Biochemist: This site on the DUF6894 domain-containing protein from Methylobacterium mixes greasy side chains with acidic ones. How does an antibody Fv cover the former without stranding the latter away from water?

Target: MLRYFFDVHDSGPQFDDTGTELAGPDEAYAKAKSLLPDIASELIPTGGDQRMFMVLVRDENGHAVYSATLAFAGQRLQR

Starting Fv: VH: QVQLVESGAEVKKPGSSVKVSCKASGGTSNLHVDSWVRQAPGRGLEWMGRFAYVLDTANYAQNFPGRVTITADKSTSTVYMELRSLTSDDTAVYYCARLDLVTGRDVWGQGTMVTVSS VL: AIRMTQSPSTLSASVGDRVTITCRASQTVGNKLAWYQQKPGKAPKLLIYDATSLDSGVPSRFSGSGSGTEFTLTISSLQPDDFATYYCQQRYYGSPWTFGQGTRLEIK

This is the structural model for those sequences.
């Protein structure tokens, strides 16, 4: 088991100071990908027409090993 | 190992409010989601709402319109549920539960009995 | 809200039996489905998360399957400790996280 840290970037960074024990990097990448829709489903309905969310995965040595980004852009049509 | 400890049992009169607390022993991460779930005697589980720390937002079940507020104090690792305008139908055990968004697993508090009677 | 319907509502079985409990969702919940066991006077205990993943310390006789709208919990060989009420819960994105009505598993 290795410890990975999942930082969330929306309007600014939210650093993960706790970390999570995972079997290895492939599991960490999968968990990062699954976080984005969880975050998006809570924020996009209540926010503005433009949102960008990024999850950055850091290993125990502080090295960034994966990033995943989801972007939303809505546009009001007419008027 | 995370443990959730809820506040003690309460007896309330109709029309009043109750605020139940839930303290986490392992601290609070922005990757946590805390839910409140109640269970009336002999009945099933009823989800009331959640607080998402990464978003600093709460969402509520539709069947408690305007009656429930869920708040959190990250510095004390405590989440609160306030239920207003109590009736006897609100007599139940109130559970808190903490989901870890990374693992997909949760843990539950021991439950708080709230009795609403005249 | 997404309605979760469990069947059967009550199930009588003997030690050693294979039992199956079904949970149906009124719309897709992907794999965002959990199973809980609850004994009288106790908080629910997580058994299965993400439809098929066993929680730590849960015996391997428990298994979950399904995705989308139809899910099953199976106990391959019923033990005395397994007599309890079982709930499914959906945790689909953005939705209120609703429970099934429960299945009471009783000794025959």
């Amino acid at each position: 088991m290795l410890r990975y840290f999942f930082d969330v970037h929306d309007s600014g960074p939210q650093f993960d100071d706790t970390g999570t024990e995972l079997a290895g990097p492939d599991e960490a990448y999968a968990k990062a990908k699954s976080l984005l829709p969880d975050i998006a489903s809570e924020l996009i309905p209540t926010g503005g027409d433009q949102r960008m969310f990024m999850v950055l995965v850091r290993d125990e040595n502080g090295h960034a090993v994966y990033s995943a980004t989801l972007a939303f852009a809505g546009q009001r049509l007419q008027r | 190992q995370v443990q959730l400890v809820e506040s003690g049992a309460e007896v309330k009169k109709p029309g009043s409010s109750v605020k139940v607390s839930c303290k986490a022993s392992g601290g609070t991460s922005n990757l946590h989601v805390d839910s409140w779930v109640r269970q009336a005697p002999g009945r099933g589980l009823e989800w009331m709402g959640r607080f998402a720390y990464v978003l600093d937002t709460a969402n509520y079940a539709q069947n408690f319109p305007g009656r429930v507020t869920i708040t959190a104090d990250k510095s004390t690792s405590t989440v609160y549920m306030e239920l207003r305008s109590l009736t006897s139908d609100d007599t139940a055990v109130y559970y808190c539960a903490r989901l870890d968004l990374v693992t997909g697993r949760d843990v539950w508090g021991q439950g708080t009995m709230v009795t609403v009677s005249s | 809200a997404i309605r979760m319907t469990q069947s059967p509502s009550t199930l009588s079985a003997s030690v050693g039996d294979r039992v199956t409990i079904t949970c149906r969702a009124s719309q897709t919940v992907g794999n965002k489905l959990a199973w809980y066991q609850q004994k009288p006077g106790k908080a629910p205990k997580l058994l299965i998360y993400d439809a098929t993943s066993l929680d730590s310390g849960v015996p391997s006789r428990f298994s979950g399957s399904g995705s989308g709208t139809e899910f099953t919990l199976t106990i391959s060989s019923l033990q005395p400790d397994d007599f309890a009420t079982y709930y499914c819960q959906q945790r689909y994105y953005g939705s209120p996280w609703t429970f099934g009505q429960g299945t009471r598993l009783e000794i025959k």

Structural biologist: That depends on fit as well as charge. All structures and outcomes here are inferred from computed interfaces, not measured. Numbering is sequential along each chain, with binder residues marked VH or VL. Each variant is compared with the template, the best design so far.

Biochemist: VH L31 rests against target F6 and L35. Does L31I compromise binding?

Structural biologist: Yes, predicted binding weakens. No reliable pose emerges, but branching nearer the backbone may suit this hydrophobic patch less well.

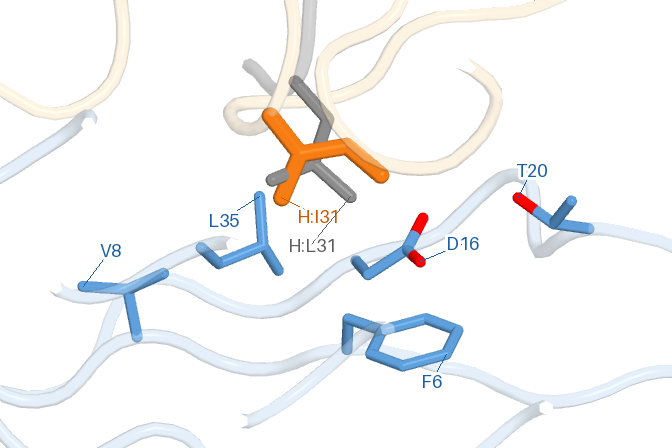
VH L31I near target F6 and L35, with the old side chain gray, the new one orange and target residues blue. In every panel, a dashed line is a polar contact in that particular model; the description keeps to bonds found in a majority of the models.

Biochemist: VH T103 makes a backbone hydrogen bond to target K31. Would T103R be expected to bind less well?

Structural biologist: Yes, far weaker binding is predicted. The arginine's placement is uncertain; its bulk and positive charge may be unwelcome beside that lysine.

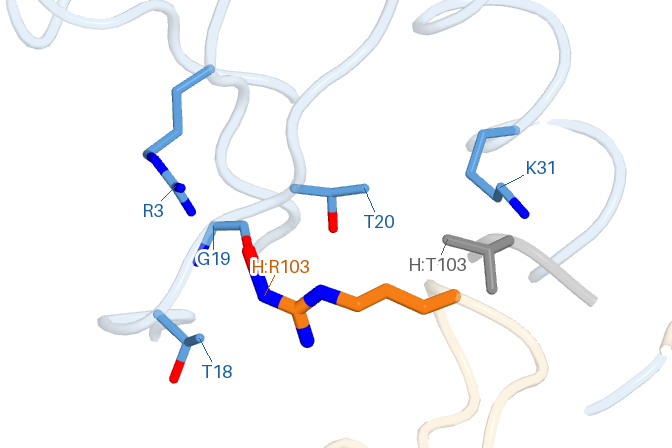
VH T103R near target R3, T20 and K31.

Biochemist: Back at VH L31, against target F6 and L35, is L31F worse than the template?

Structural biologist: Yes, it is predicted to be much worse. Without a dependable pose, I can only suggest that the ring is too large.

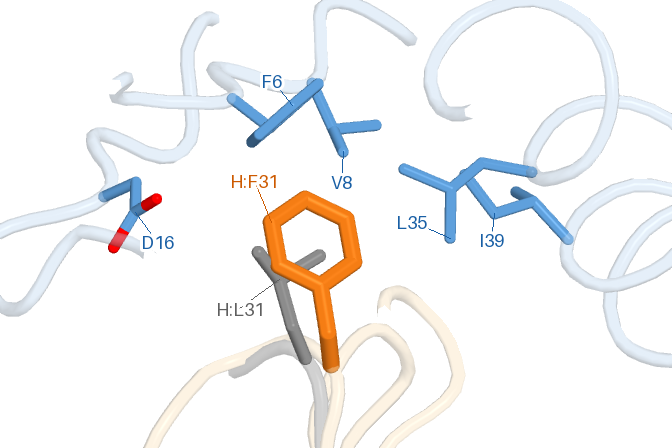
VH L31F near target F6, L35 and I39.

Biochemist: VH D56 has no consistent target contact. With D56G, would the complex be more or less stable?

Structural biologist: More stable, by prediction, so this becomes the template. Glycine has no regular partner either, but VH A52 now meets target E42 and VH V102 meets target L35, while VH V54 leaves target V8 and VH L101 leaves target L35. Loop flexibility, or less negative charge near an acidic site, might help.

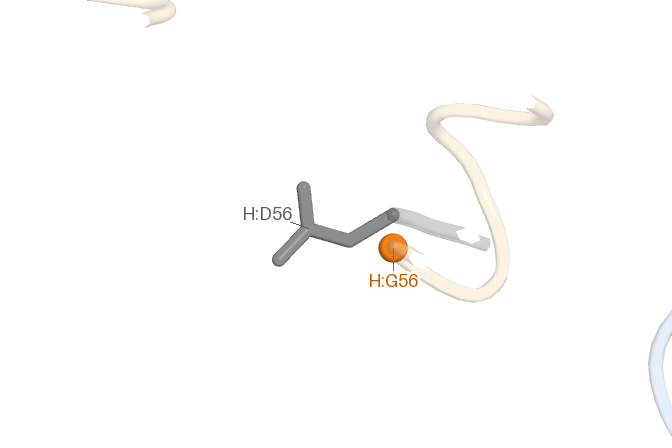
VH D56G, with no target residue close enough to draw.

Biochemist: VL Y93 lies against P37 and D38 on the target helix. Y93H: good idea or bad?

Structural biologist: Bad idea; modelled binding drops. Histidine keeps target P37 but exchanges D38 for S41, and its smaller ring may cover the helix less well.

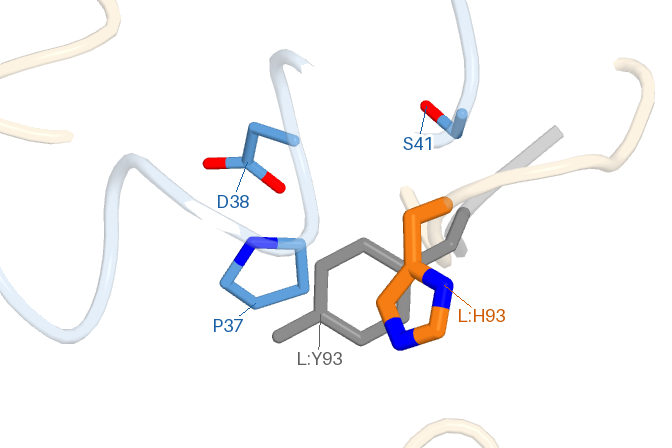
VL Y93H near target P37, D38 and S41.

Biochemist: In this template, VH L31 contacts target F6. How does L31A change affinity?

Structural biologist: It is expected to lower it sharply. The pose is unresolved, but a methyl group probably leaves hydrophobic space unfilled.

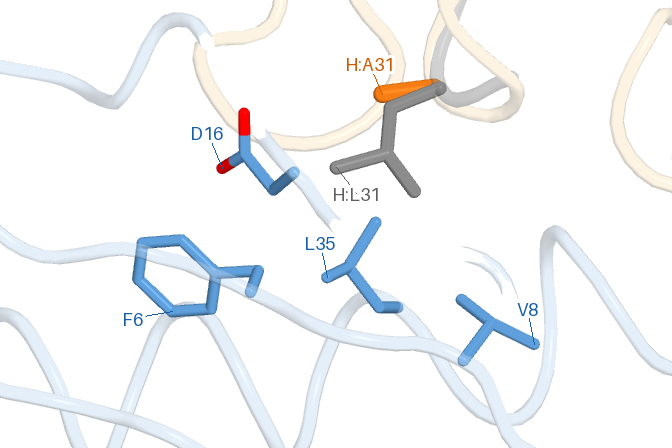
VH L31A laid onto the earlier design's pose, near target F6 and L35.

Biochemist: VH V102 nestles among target F6, T20, K31 and L35, with a backbone hydrogen bond to K31. Does V102T compromise binding?

Structural biologist: Yes, severely in the prediction, leaving no trustworthy pose. Threonine has nearly valine's shape, so the cost of burying a hydroxyl is a plausible cause.

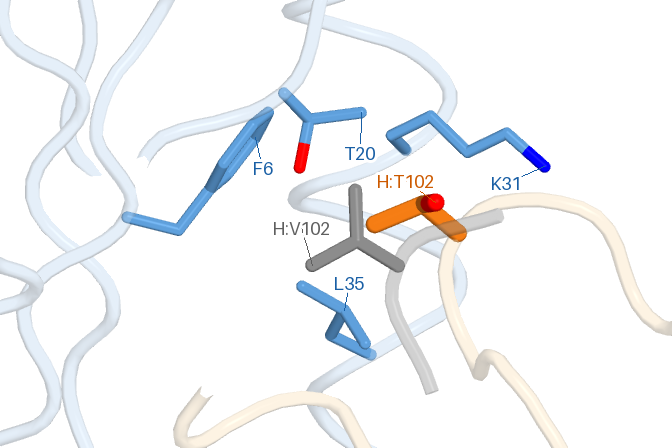
VH V102T near target F6, T20, K31 and L35.

Biochemist: VH N30 touches and hydrogen-bonds to target Q14. Would you expect N30F to bind less well?

Structural biologist: No, better binding is expected, and it joins the template. The ring spreads across target D7, V8, Q14, F15 and D16, and that broader packing probably outweighs the lost hydrogen bond.

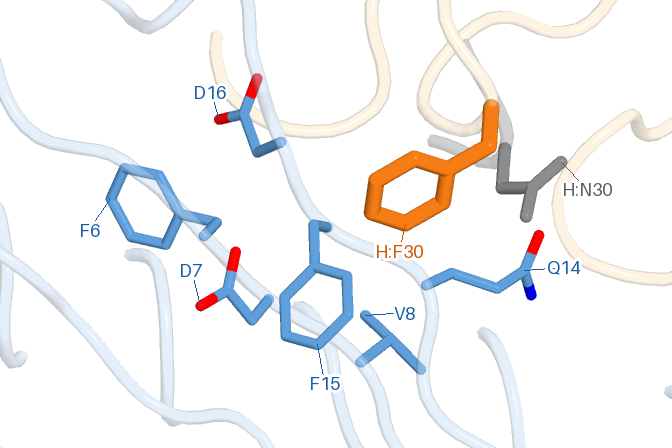
VH N30F near target V8, Q14, F15 and D16.

Biochemist: VH S29 only grazes target T18. Is S29L a worse binder?

Structural biologist: Yes, it is computed to be worse. Leucine settles against target T18, but VH L31 loses target D16, so the new contact may come at its neighbour's expense.

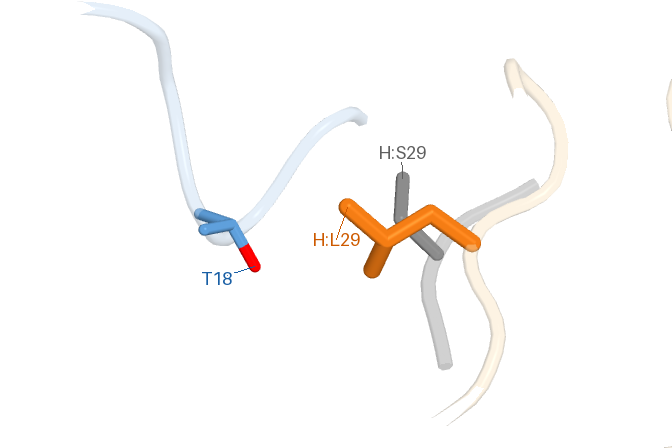
VH S29L beside target T18.

Biochemist: VH V102 now sits against target F6, T20 and K31, keeping its backbone hydrogen bond. Would V102Y make the complex more or less stable?

Structural biologist: Far less stable, as modelled. Tyrosine cannot be placed with confidence and probably overfills a space suited to valine.

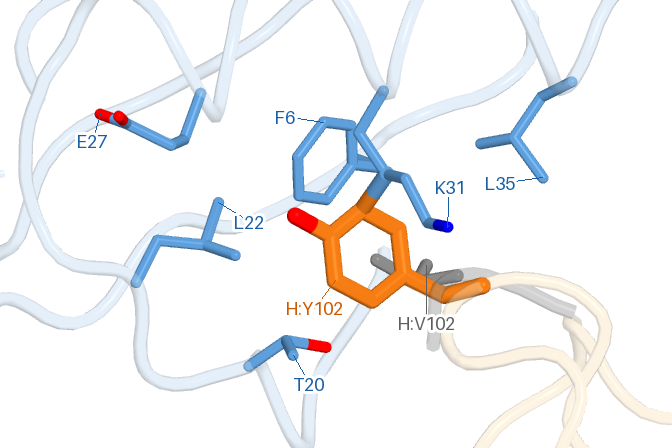
VH V102Y near target F6, T20, E27 and K31.

Biochemist: VL S95 has no lasting contact with the target. Is S95N a good idea or a bad one?

Structural biologist: Neither, really. Predicted binding holds steady, and the template keeps serine. Asparagine finds no consistent partner either.

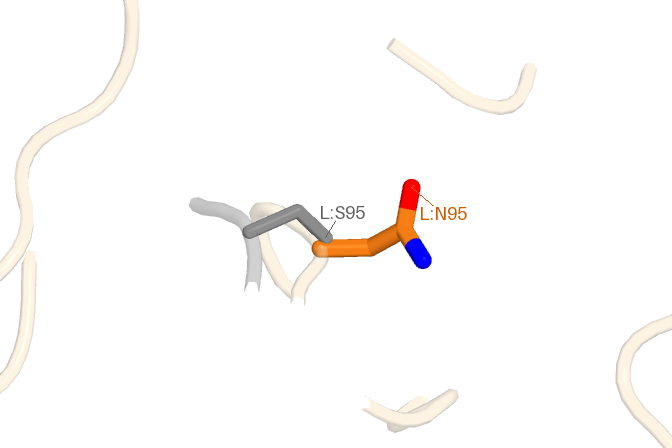
VL S95N, with no target residue within drawing range.

Biochemist: How does putting a charge on that unengaged serine, with VL S95D, change affinity?

Structural biologist: Computed affinity is about unchanged, so serine stays. Aspartate also makes no regular contact, and is perhaps too distant for its charge to matter.

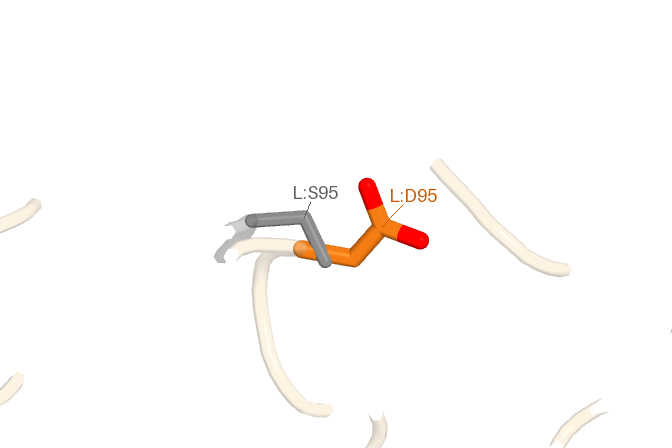
VL S95D, with no target residue near enough to show.

Biochemist: VH A52 has no steady partner on the target in the current template. Does A52N compromise binding?

Structural biologist: No, it is a predicted improvement and is carried forward. Asparagine merely brushes target E42, but VH L31 gains packing against target F6, and VH L55 against target I39. The benefit may therefore be indirect, through better seating of the loops.

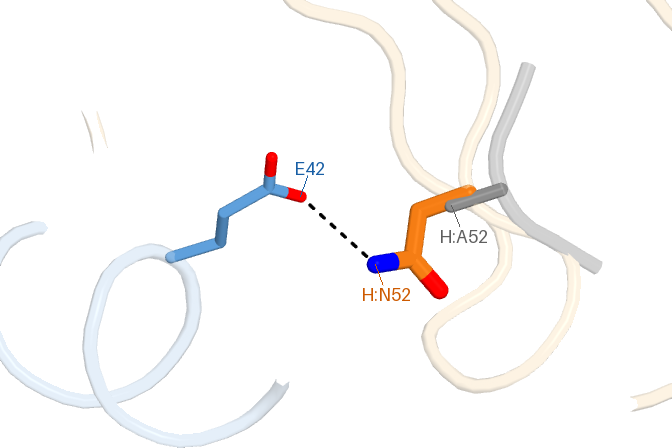
VH A52N beside target E42.

Biochemist: VH L31 now touches target F6, D16 and L35. Is L31K expected to bind less well than the template?

Structural biologist: Yes, much weaker binding is predicted. Lysine keeps target F6 and D16, even forming a salt bridge with D16, but loses L35. The ion pair probably cannot repay putting a charge in a hydrophobic patch.

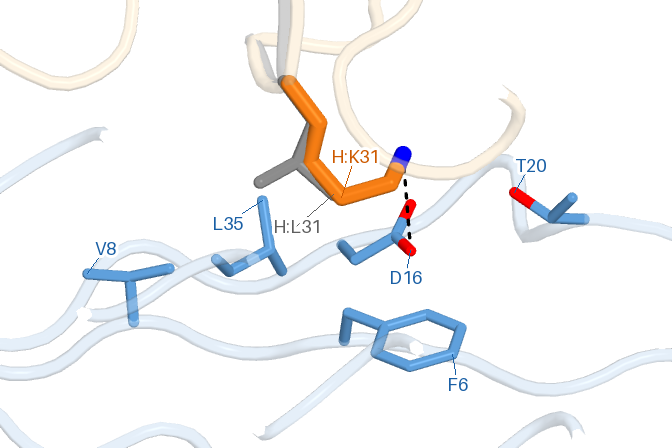
VH L31K near target F6, D16 and L35.

Biochemist: VH F30 covers target V8, Q14, F15 and D16. Is F30M worse than the template?

Structural biologist: Yes, far worse in the prediction. Methionine just skims target Q14, suggesting that a flexible chain cannot stand in for the flat ring.

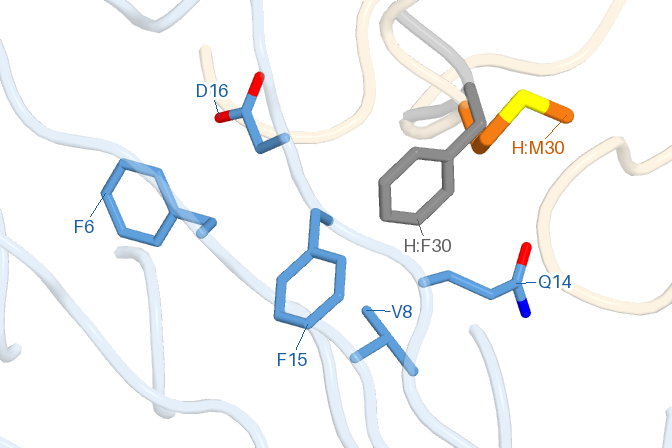
VH F30M near target V8, Q14, F15 and D16.

Biochemist: VH N59 lightly touches target E42. Would N59R make the complex more or less stable?

Structural biologist: About equally stable, as computed, so the template is unchanged. Arginine forms a salt bridge with target E42 and hydrogen-bonds to its backbone, while VH S29 gains a backbone hydrogen bond to target T18. These contacts don't explain the lack of gain; shedding water may offset them.

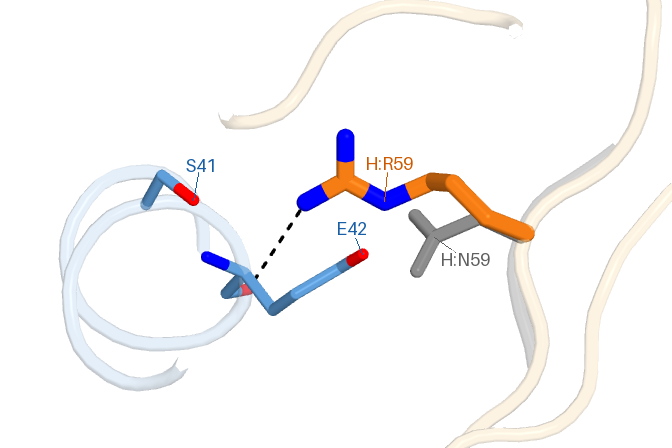
VH N59R near target S41 and E42.

Biochemist: Take VH F30 again, on target V8, Q14, F15 and D16. F30W: good idea or bad?

Structural biologist: Bad idea; predicted binding falls steeply. Tryptophan retains target V8, Q14 and F15 and hydrogen-bonds to the F15 backbone, but loses D16. The larger ring may fit this surface poorly.

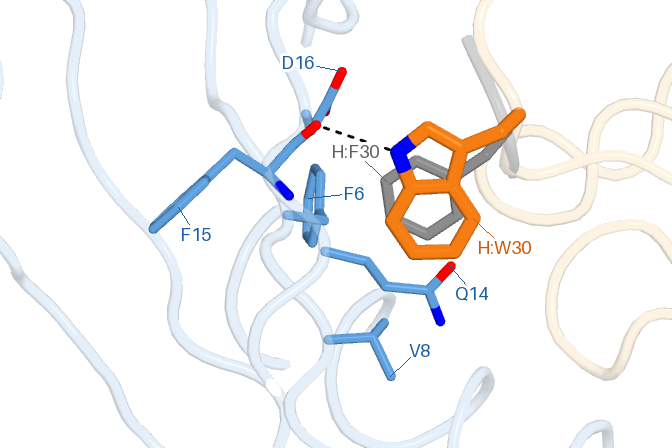
VH F30W near target V8, Q14, F15 and D16.

Biochemist: Which design comes out best overall?

Structural biologist: The one with the replacements VH N30F+A52N+D56G. It is predicted to bind far better than the starting Fv, with a confidently modelled interface.

Final Fv: VH: QVQLVESGAEVKKPGSSVKVSCKASGGTSFLHVDSWVRQAPGRGLEWMGRFNYVLGTANYAQNFPGRVTITADKSTSTVYMELRSLTSDDTAVYYCARLDLVTGRDVWGQGTMVTVSS VL: AIRMTQSPSTLSASVGDRVTITCRASQTVGNKLAWYQQKPGKAPKLLIYDATSLDSGVPSRFSGSGSGTEFTLTISSLQPDDFATYYCQQRYYGSPWTFGQGTRLEIK

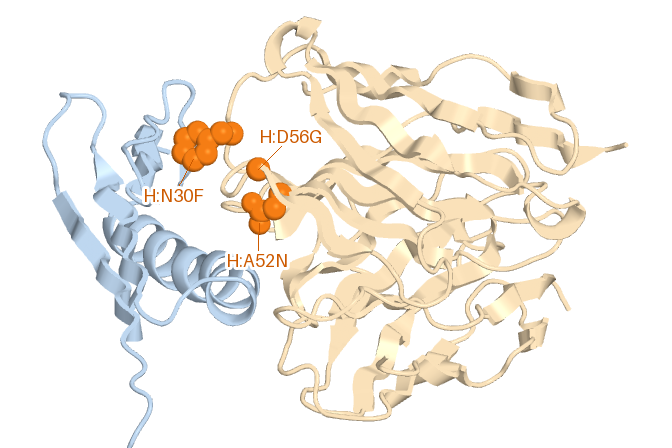
The whole final complex, with the target pale blue, the binder pale orange and side chains that differ from the start as orange spheres.

Biochemist: So what does this target want from a binder?

Structural biologist: The predictions favor closely fitted hydrophobic side chains: leucine at VH 31 against target F6 and L35, valine at VH 102 against target F6, T20 and K31, and phenylalanine at VH 30 across target V8 and Q14 to D16. Tyrosine is preferred to histidine at VL 93, on target P37 and D38. Asparagine at VH 52 and glycine at VH 56 seem to help indirectly.

The modelled interface also uses VH L55 and VH L101 against the target helix, a salt bridge from VH R50 to target E42, and backbone hydrogen bonds from VH V54 to target Q14 and VL G94 to target S41, though no variant tests those positions.

The predictions argue against changing size, shape or polarity at VH 30, 31 and 102, and against leucine at VH 29 or arginine at VH 103. VL 95 tolerates both replacements tried. At this site, the predictions favor a snug fit over an added salt bridge or hydrogen bond.